# Reading an antibody interface with a DUF3052 protein

A lone tryptophan sits on a strand of our target site, among charged residues and a proline-rich loop. The target is a DUF3052 domain-containing protein from unclassified Acidobacteriota, and the binder is an antibody Fv.

Target sequence: MKTPVARKLGMNPGMRALIIAPPPGYLKLLAPMPDGLTVSSRADGTYPFVQIFATRLGEISTFAKKLPKHAAPNALVWISYPKKTSKVEGELSRDVIREAMKGTGWRAVSIVAIDEVWSALRFRPTAPVGSRLRRSPR

Starting design: VH: QVQLVQSGAEVKKPGASVKVSCKAFGYTSTYDYIHWVRQAPGQGLEWVGWISIILDFTNYAQKFQGRVTMTRDTSISTAYMELSRLRSDDTAVYYCAREDRLKRSLDIWGQGTMVTVSS VL: DIQMTQSPSSVSASVGDRVTIACRASESVGKYLNWYQQRPGKAPQLLIYAASSLQSGVPSRFSGSGSGTDFTLTINSLQPEDFATYYCQQSKSDPVTFGGGTKLEIK

Modelled complex:
């Protein structure tokens, strides 16, 4: 039994999803989508779900710069890239993308397979430096 | 299925500007980058730059920095290249071409736009 | 910038011949090397992508090989319609750069 791709990515009913540069057939692959979920391919405002399909390192850098403007607090953020096993040698891999995202305020937290060509790497905001835990005196 | 159709030939004087259009038909969701490549008469191909239609940003060859502007109008599926302060060595055919992102190649080309710069 | 050097700059050959065209990059481009054909008065057309992969609709007499810095385009059993100029192009990094071209003339 295969988990639906939308479920693997954390798509929920009613979400506004920003999906940048999806490959042909991706939206059909997501079907059936959660009830009331909408997809935008152009960024206009903020979104609880943001995904980019990337094949170049420079696309990662550009995406990272735009994230603060378009990712809602606690947004699900995914960077999707061609798998090594896809027969398409690419400059992107989990480790390359993670390195490119260093110092941007986002850290990699998990990975899923979308299909035979694409994987997706999830990012979350880096915790603020110097944050204090609430605790009792002594 | 995807076809790129460019605007017609232009004759300009030195110091003028030219704006070439590139309209896409049969657009798909993978259509993200339009490259501009020029070819002077009897010469080879020279990359001018690209525009990301979806990400709305550009990258230009160093020799064109400050003289070229690439824009797009997604409502009519059209990309533009404007070259300013024209000089005679800007005389060339200007092509737009679509990048196939998985192949990292220019798989669909417009027919070309001849720009002639002469006094 | 990655410089692309093509050789020869021109070649004359007869129908049925085998022709090879070389392309060298000034630094490694991995497999990010494409080949284009340009017929007189026409836009370039993609022949080979990723060094050796044949674009859809391109005759099997065309083939590409190589990786890193040294690449070859081969045309087996040359046909009259192959009269054109051929360009290699690296797509590893910006700025995108092309070879100087190889003009193939049919005797």
């Amino acid at each position: 039994m295969k988990t639906p791709v939308a479920r693997k990515l954390g798509m929920n009913p009613g979400m506004r999803a920003l999906i940048i540069a999806p490959p042909p057939g991706y939206l059909k692959l997501l079907a059936p989508m959660p009830d009331g979920l909408t997809v935008s391919s152009r960024a206009d405002g903020t979104y609880p779900f943001v995904q980019i399909f990337a094949t170049r390192l420079g696309e990662i850098s550009t995406f990272a710069k735009k994230l603060p403007k378009h990712a809602a607090p606690n947004a699900l953020v995914w960077i999707s890239y061609p798998k090594k096993t896809s027969k398409v040698e690419g400059e992107l891999s989990r480790d390359v993308i993670r390195e490119a995202m260093k110092g941007t305020g986002w850290r990699a937290v998990s990975i899923v397979a979308i299909d035979e060509v694409w994987s997706a790497l999830r990012f979350r905001p880096t915790a603020p430096v110097g944050s204090r835990l609430r605790r009792s005196p002594r | 299925q995807v076809q790129l159709v460019q605007s017609g030939a232009e004759v300009k004087k030195p110091g003028a500007s030219v704006k070439v259009s590139c309209k896409a038909f049969g657009y798909t969701s993978t259509y993200d980058y339009i490259h501009w490549v020029r070819q002077a008469p009897g010469q080879g191909l020279e990359w001018v730059g690209w525009i990301s239609i979806i990400l709305d940003f550009t990258n230009y060859a160093q020799k064109f920095q400050g003289r070229v502007t690439m824009t797009r109008d997604t409502s009519i599926s059209t990309a533009y290249m404007e070259l300013s302060r024209l000089r005679s060595d800007d005389t060339a055919v200007y092509y737009c071409a679509r990048e196939d992102r998985l192949k990292r190649s220019l798989d669909i080309w417009g027919q070309g736009t001849m720009v002639t710069v002469s006094s | 910038d990655i410089q692309m050097t093509q050789s020869p700059s021109s070649v004359s050959a007869s129908v049925g011949d085998r022709v090879t065209i070389a392309c060298r990059a000034s630094e490694s481009v991995g497999k990010y090397l494409n080949w284009y054909q340009q017929r007189p008065g026409k836009a370039p057309q993609l022949l080979i992508y990723a060094a050796s992969s044949l674009q859809s609709g391109v005759p099997s007499r065309f083939s590409g090989s190589g990786s890193g810095t040294d690449f070859t385009l081969t045309i087996n059993s040359l046909q009259p319609e192959d009269f054109a100029t051929y360009y290699c192009q690296q797509s590893k990094s910006d700025p995108v750069t092309f070879g100087g071209g190889t003009k193939l003339e049919i005797k």

Every structure here, like every gain, loss or tie, is computed rather than measured. Antibody residues are marked HC (heavy chain) or LC (light chain) and numbered sequentially along each chain; unmarked residues belong to the target. Each mutant is built on the current lead, initially the starting design.

## 1. HC I54L and HC L102G

HC Ile54, in CDR-H2, rests against Ala21, and HC Leu102, in CDR-H3, against Trp118. Our model estimates that the pair greatly diminishes binding. No reliable pose emerges, but glycine plausibly removes hydrophobic cover from the tryptophan and loosens the loop.

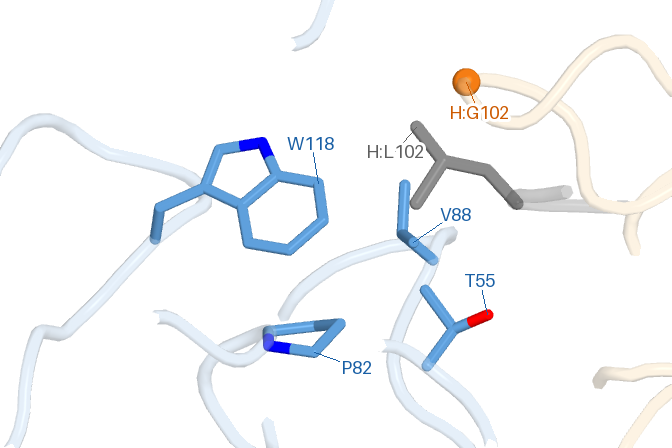
HC L102G near Thr55, Pro82, Val88 and Trp118, with the old side chain gray, the new residue orange and the target blue. Here and below, any dashes link polar atoms that lie close in one sampled model; the text follows the consensus of the predictions, so the two can differ.

## 2. HC S29F and HC Y33R

In CDR-H1, HC Ser29 grazes Pro24, while HC Tyr33 hydrogen-bonds to Glu59. The predicted call: no real difference, so the lead stays. HC Phe29 finds no stable partner, and HC Arg33 lies against the like-charged Arg56. New packing elsewhere, on Pro22, Pro82 and Val88, may offset that repulsion.

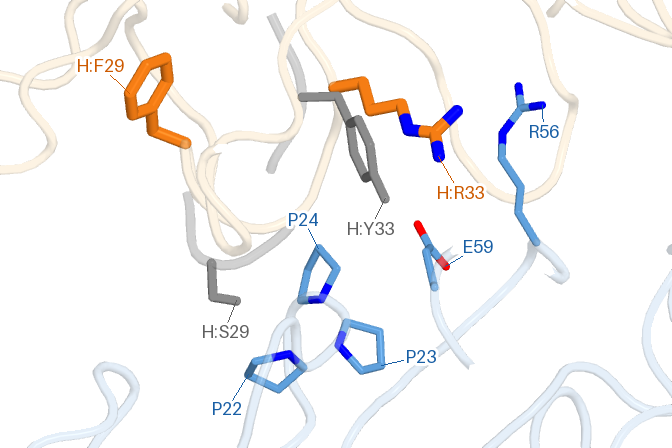
HC Y33R and HC S29F near Pro24, Arg56 and Glu59.

## 3. HC T30W, HC E99W and HC R104H

HC Thr30 touches Pro24; in CDR-H3, HC Glu99 forms a salt bridge with Arg56, and HC Arg104 another with Glu91. Predicted target engagement falls far below the current lead's. The pose is uncertain, though losing both charge pairs is a likely cause.

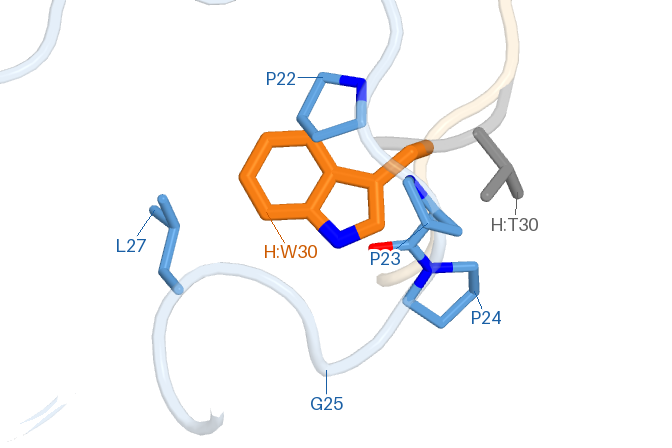
HC T30W, laid onto the earlier pose, near Pro22, Pro23 and Pro24.

## 4. HC S29V, HC Y33R and HC E99Y

The original residues meet Pro24, Glu59 and Arg56, respectively. Our model estimates much weaker binding and cannot place the antibody confidently. Because mutant 2 tolerates HC Y33R, suspicion falls on the lost Arg56 salt bridge, perhaps aggravated by the added positive charge.

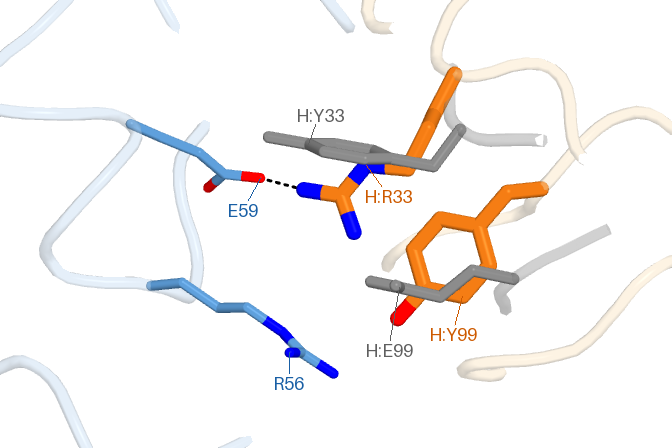
HC Y33R and HC E99Y near Arg56 and Glu59.

## 5. HC R101Y and LC D94T

HC Arg101 pairs with Glu59 and hydrogen-bonds to the backbone of Ala21 and Phe53; LC Asp94, in CDR-L3, only brushes Arg56. The predicted call: far worse. There is no dependable structure, but tyrosine's inability to replace arginine's charge and multiple hydrogen-bond donors probably matters.

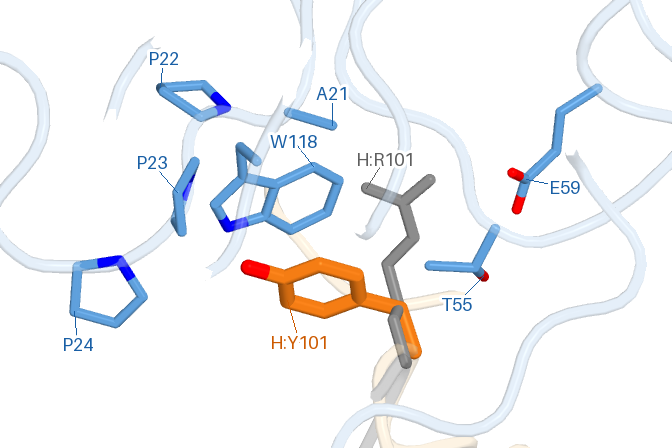
HC R101Y near Ala21, Thr55, Glu59 and Trp118.

## 6. HC Y33E and HC I54F

HC Tyr33 bonds to Glu59, and HC Ile54 contacts Ala21. Computed engagement is reduced relative to the current lead. The pose is unresolved; placing a carboxylate near Glu59 may cause repulsion.

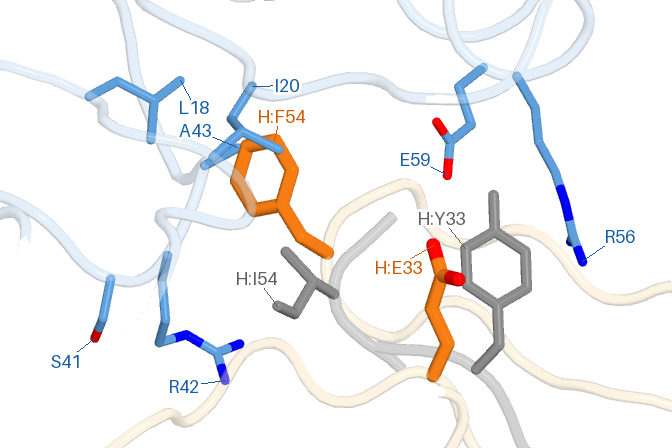
HC I54F and HC Y33E near Ile20, Arg56 and Glu59.

## 7. HC I54F and HC F57T

In CDR-H2, HC Ile54 sits on Ala21 and HC Phe57 on Thr62. Our model estimates a large boost in binding, and this mutant becomes the current lead.

HC Phe54 spans Ala21 and Glu59, while HC Thr57 scarcely reaches Thr62. HC Leu55 moves from Ile20 to the helix residues Glu59 and Thr62. Relocating the aromatic bulk may seat the loop better. Since mutant 6 shares HC I54F, its decline probably reflects the ring's surroundings.

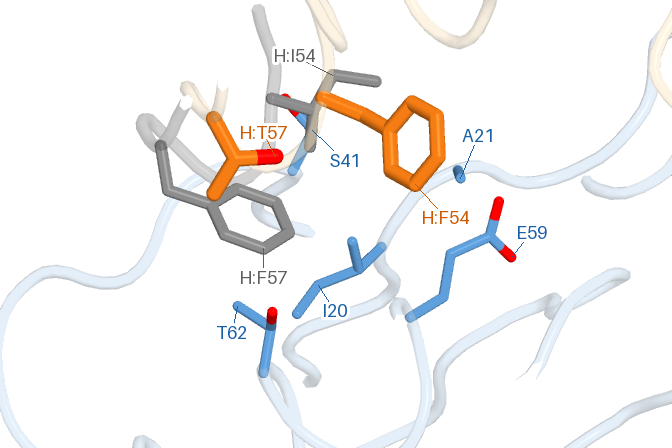
HC I54F and HC F57T near Ala21, Glu59 and Thr62.

## 8. HC Y33N and HC L55S

HC Tyr33 lies against Arg56 and bonds to Glu59, while HC Leu55 covers Glu59 and Thr62. The predicted call: worse. Both smaller replacements only skim the target, and HC Phe54 leaves Ala21. They seem too short to fill this space.

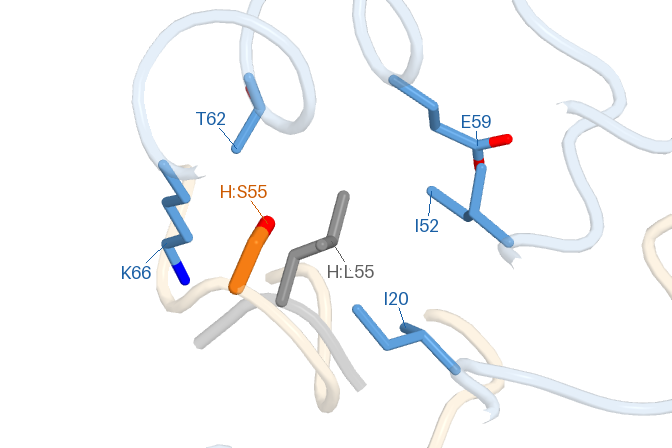
HC L55S near Glu59, Thr62 and Lys66.

## 9. HC Y31S and HC D32Y

HC Tyr31 rests on Ala21, Pro23 and Pro24; HC Asp32 has no lasting contact. Predicted engagement improves, and both mutations carry forward. HC Ser31 hydrogen-bonds to the backbone of Ala21 and Pro22, suggesting that a small hydroxyl side chain suits this loop. HC Tyr32 has no steady partner, so any contribution may be indirect.

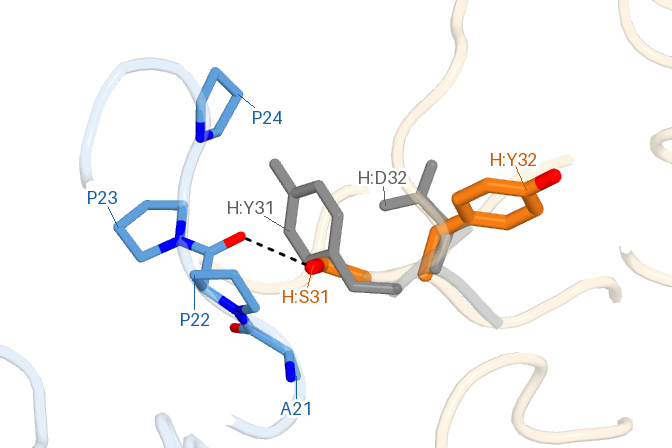
HC Y31S and HC D32Y beside Ala21 through Pro24.

## 10. HC L55F and HC R101S

HC Leu55 lies on the helix, and HC Arg101 engages Phe53, Thr55 and Glu59. Our model estimates sharply diminished binding. HC Phe55 reaches Ile52, Thr62, Phe63 and Lys66, while HC Ser101 makes a backbone hydrogen bond to Thr55. The broader packing apparently cannot repay the loss of arginine's polar network.

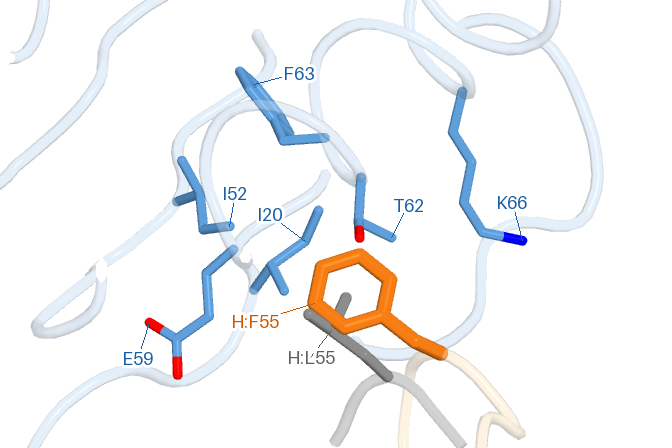
HC L55F near Ile52, Thr62, Phe63 and Lys66.

## 11. HC Y27L, HC Y33K and HC R104D

HC Tyr27 makes no consistent contact, HC Tyr33 meets Arg56 and Glu59, and HC Arg104 pairs with Glu91 despite lying near Arg56. The predicted call: far worse.

HC Leu27 stays disengaged, HC Lys33 pairs with Glu59, and HC Asp104 with Arg56 and Lys87. However, the Glu91 bridge disappears, as does that between HC Glu99 and Arg56. The new salt bridges may displace more useful ones.

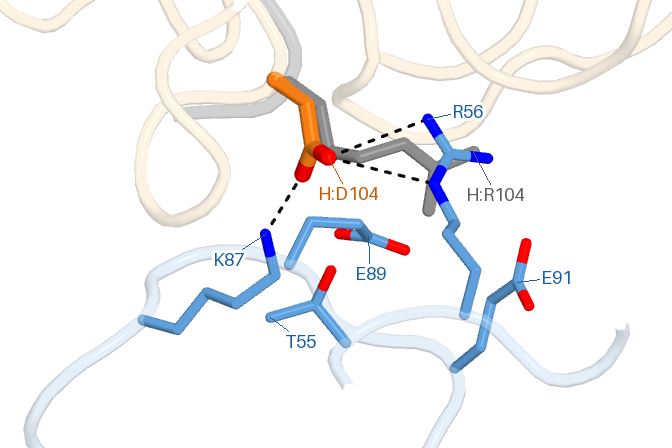
HC R104D near Arg56, Lys87 and Glu91.

## 12. HC S29Y, HC L55Q and LC Y32F

HC Ser29 grazes Pro22, HC Leu55 contacts the helix, and LC Tyr32, in CDR-L1, bonds to the Glu89 backbone. Computed engagement improves, making this the current lead.

HC Gln55 keeps the helix packing and adds a hydrogen bond to the Glu59 backbone. LC Phe32 and LC Lys31 rest on Glu89, while HC Tyr29 makes no stable contact. The amide is a plausible contributor, but no mutant isolates it.

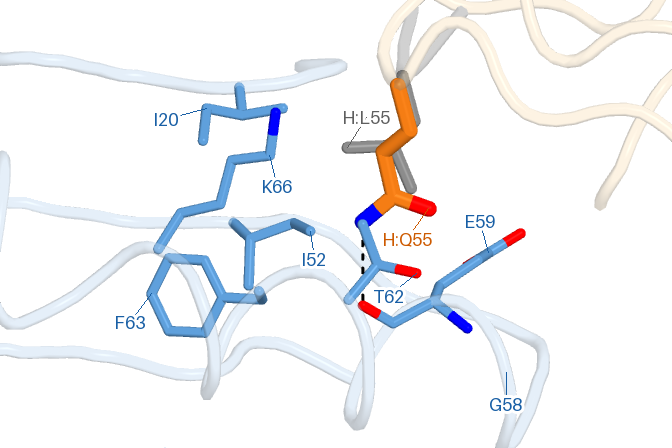
HC L55Q near Gly58, Glu59 and Thr62.

## 13. HC Y32L, HC F54Y and LC K31N

HC Tyr32 brushes Pro24, HC Phe54 covers Ile20, Ala21 and Glu59, and LC Lys31 touches Glu89. Our model estimates greatly reduced binding.

HC Leu32 makes only glancing contact. HC Tyr54 bonds to the backbone of Ser41, and LC Asn31 to that of Lys87 and Glu89. Yet HC Arg101 loses its Glu59 salt bridge, so the new bonds may pull the interface out of alignment.

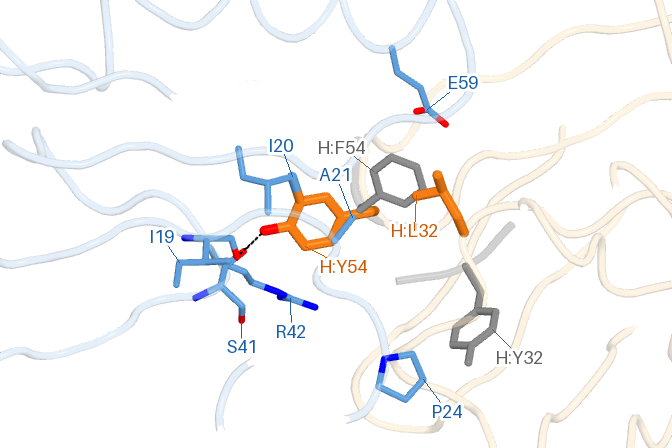
HC F54Y and HC Y32L near Ile20, Ala21, Ser41 and Glu59.

## 14. HC R101I and HC R104H

These arginines pair with Glu59 and Glu91, respectively. Predicted engagement drops far below the current lead's. No trustworthy pose results; presumably neither isoleucine nor a mostly neutral histidine can satisfy those carboxylates.

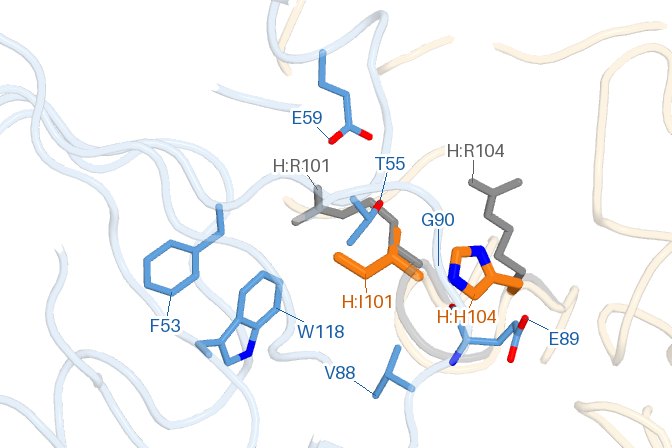
HC R101I and HC R104H, laid onto the earlier pose, near Phe53, Thr55 and Glu59.

## What this target wants

Mutant 12 is the best design overall, predicted to be far better than the start. It combines the mutations of mutants 7, 9 and 12.

Final design: VH: QVQLVQSGAEVKKPGASVKVSCKAFGYTYTSYYIHWVRQAPGQGLEWVGWISIFQDTTNYAQKFQGRVTMTRDTSISTAYMELSRLRSDDTAVYYCAREDRLKRSLDIWGQGTMVTVSS VL: DIQMTQSPSSVSASVGDRVTIACRASESVGKFLNWYQQRPGKAPQLLIYAASSLQSGVPSRFSGSGSGTDFTLTINSLQPEDFATYYCQQSKSDPVTFGGGTKLEIK

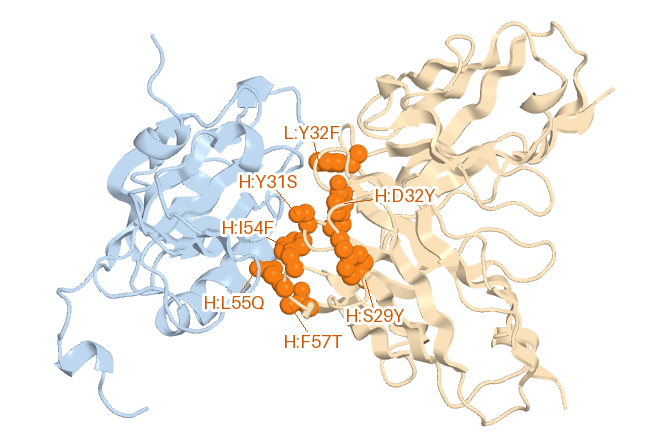
The final complex, with the target pale blue, the binder pale orange and side chains changed from the start as orange spheres.

The predictions favor a charge-matched CDR-H3: HC Glu99 for Arg56, HC Arg101 for Glu59 and nearby backbone, and HC Arg104 for Glu91, with hydrophobic HC Leu102 against Trp118.

Around that core, they favor small, polar HC Ser31 at the proline-rich loop, aromatic HC Tyr33 and HC Phe54 beside Glu59, and the amide of HC Gln55 on the helix, alongside compact HC Thr57. LC Lys31 and LC Phe32 supply packing on Glu89. Because the mutations come in groups, these individual preferences remain inferences.

The predictions disfavor removing the CDR-H3 charges, stripping the side chain from HC position 102, shrinking HC positions 33 and 55 together, and gaining new contacts at the expense of the central salt bridges.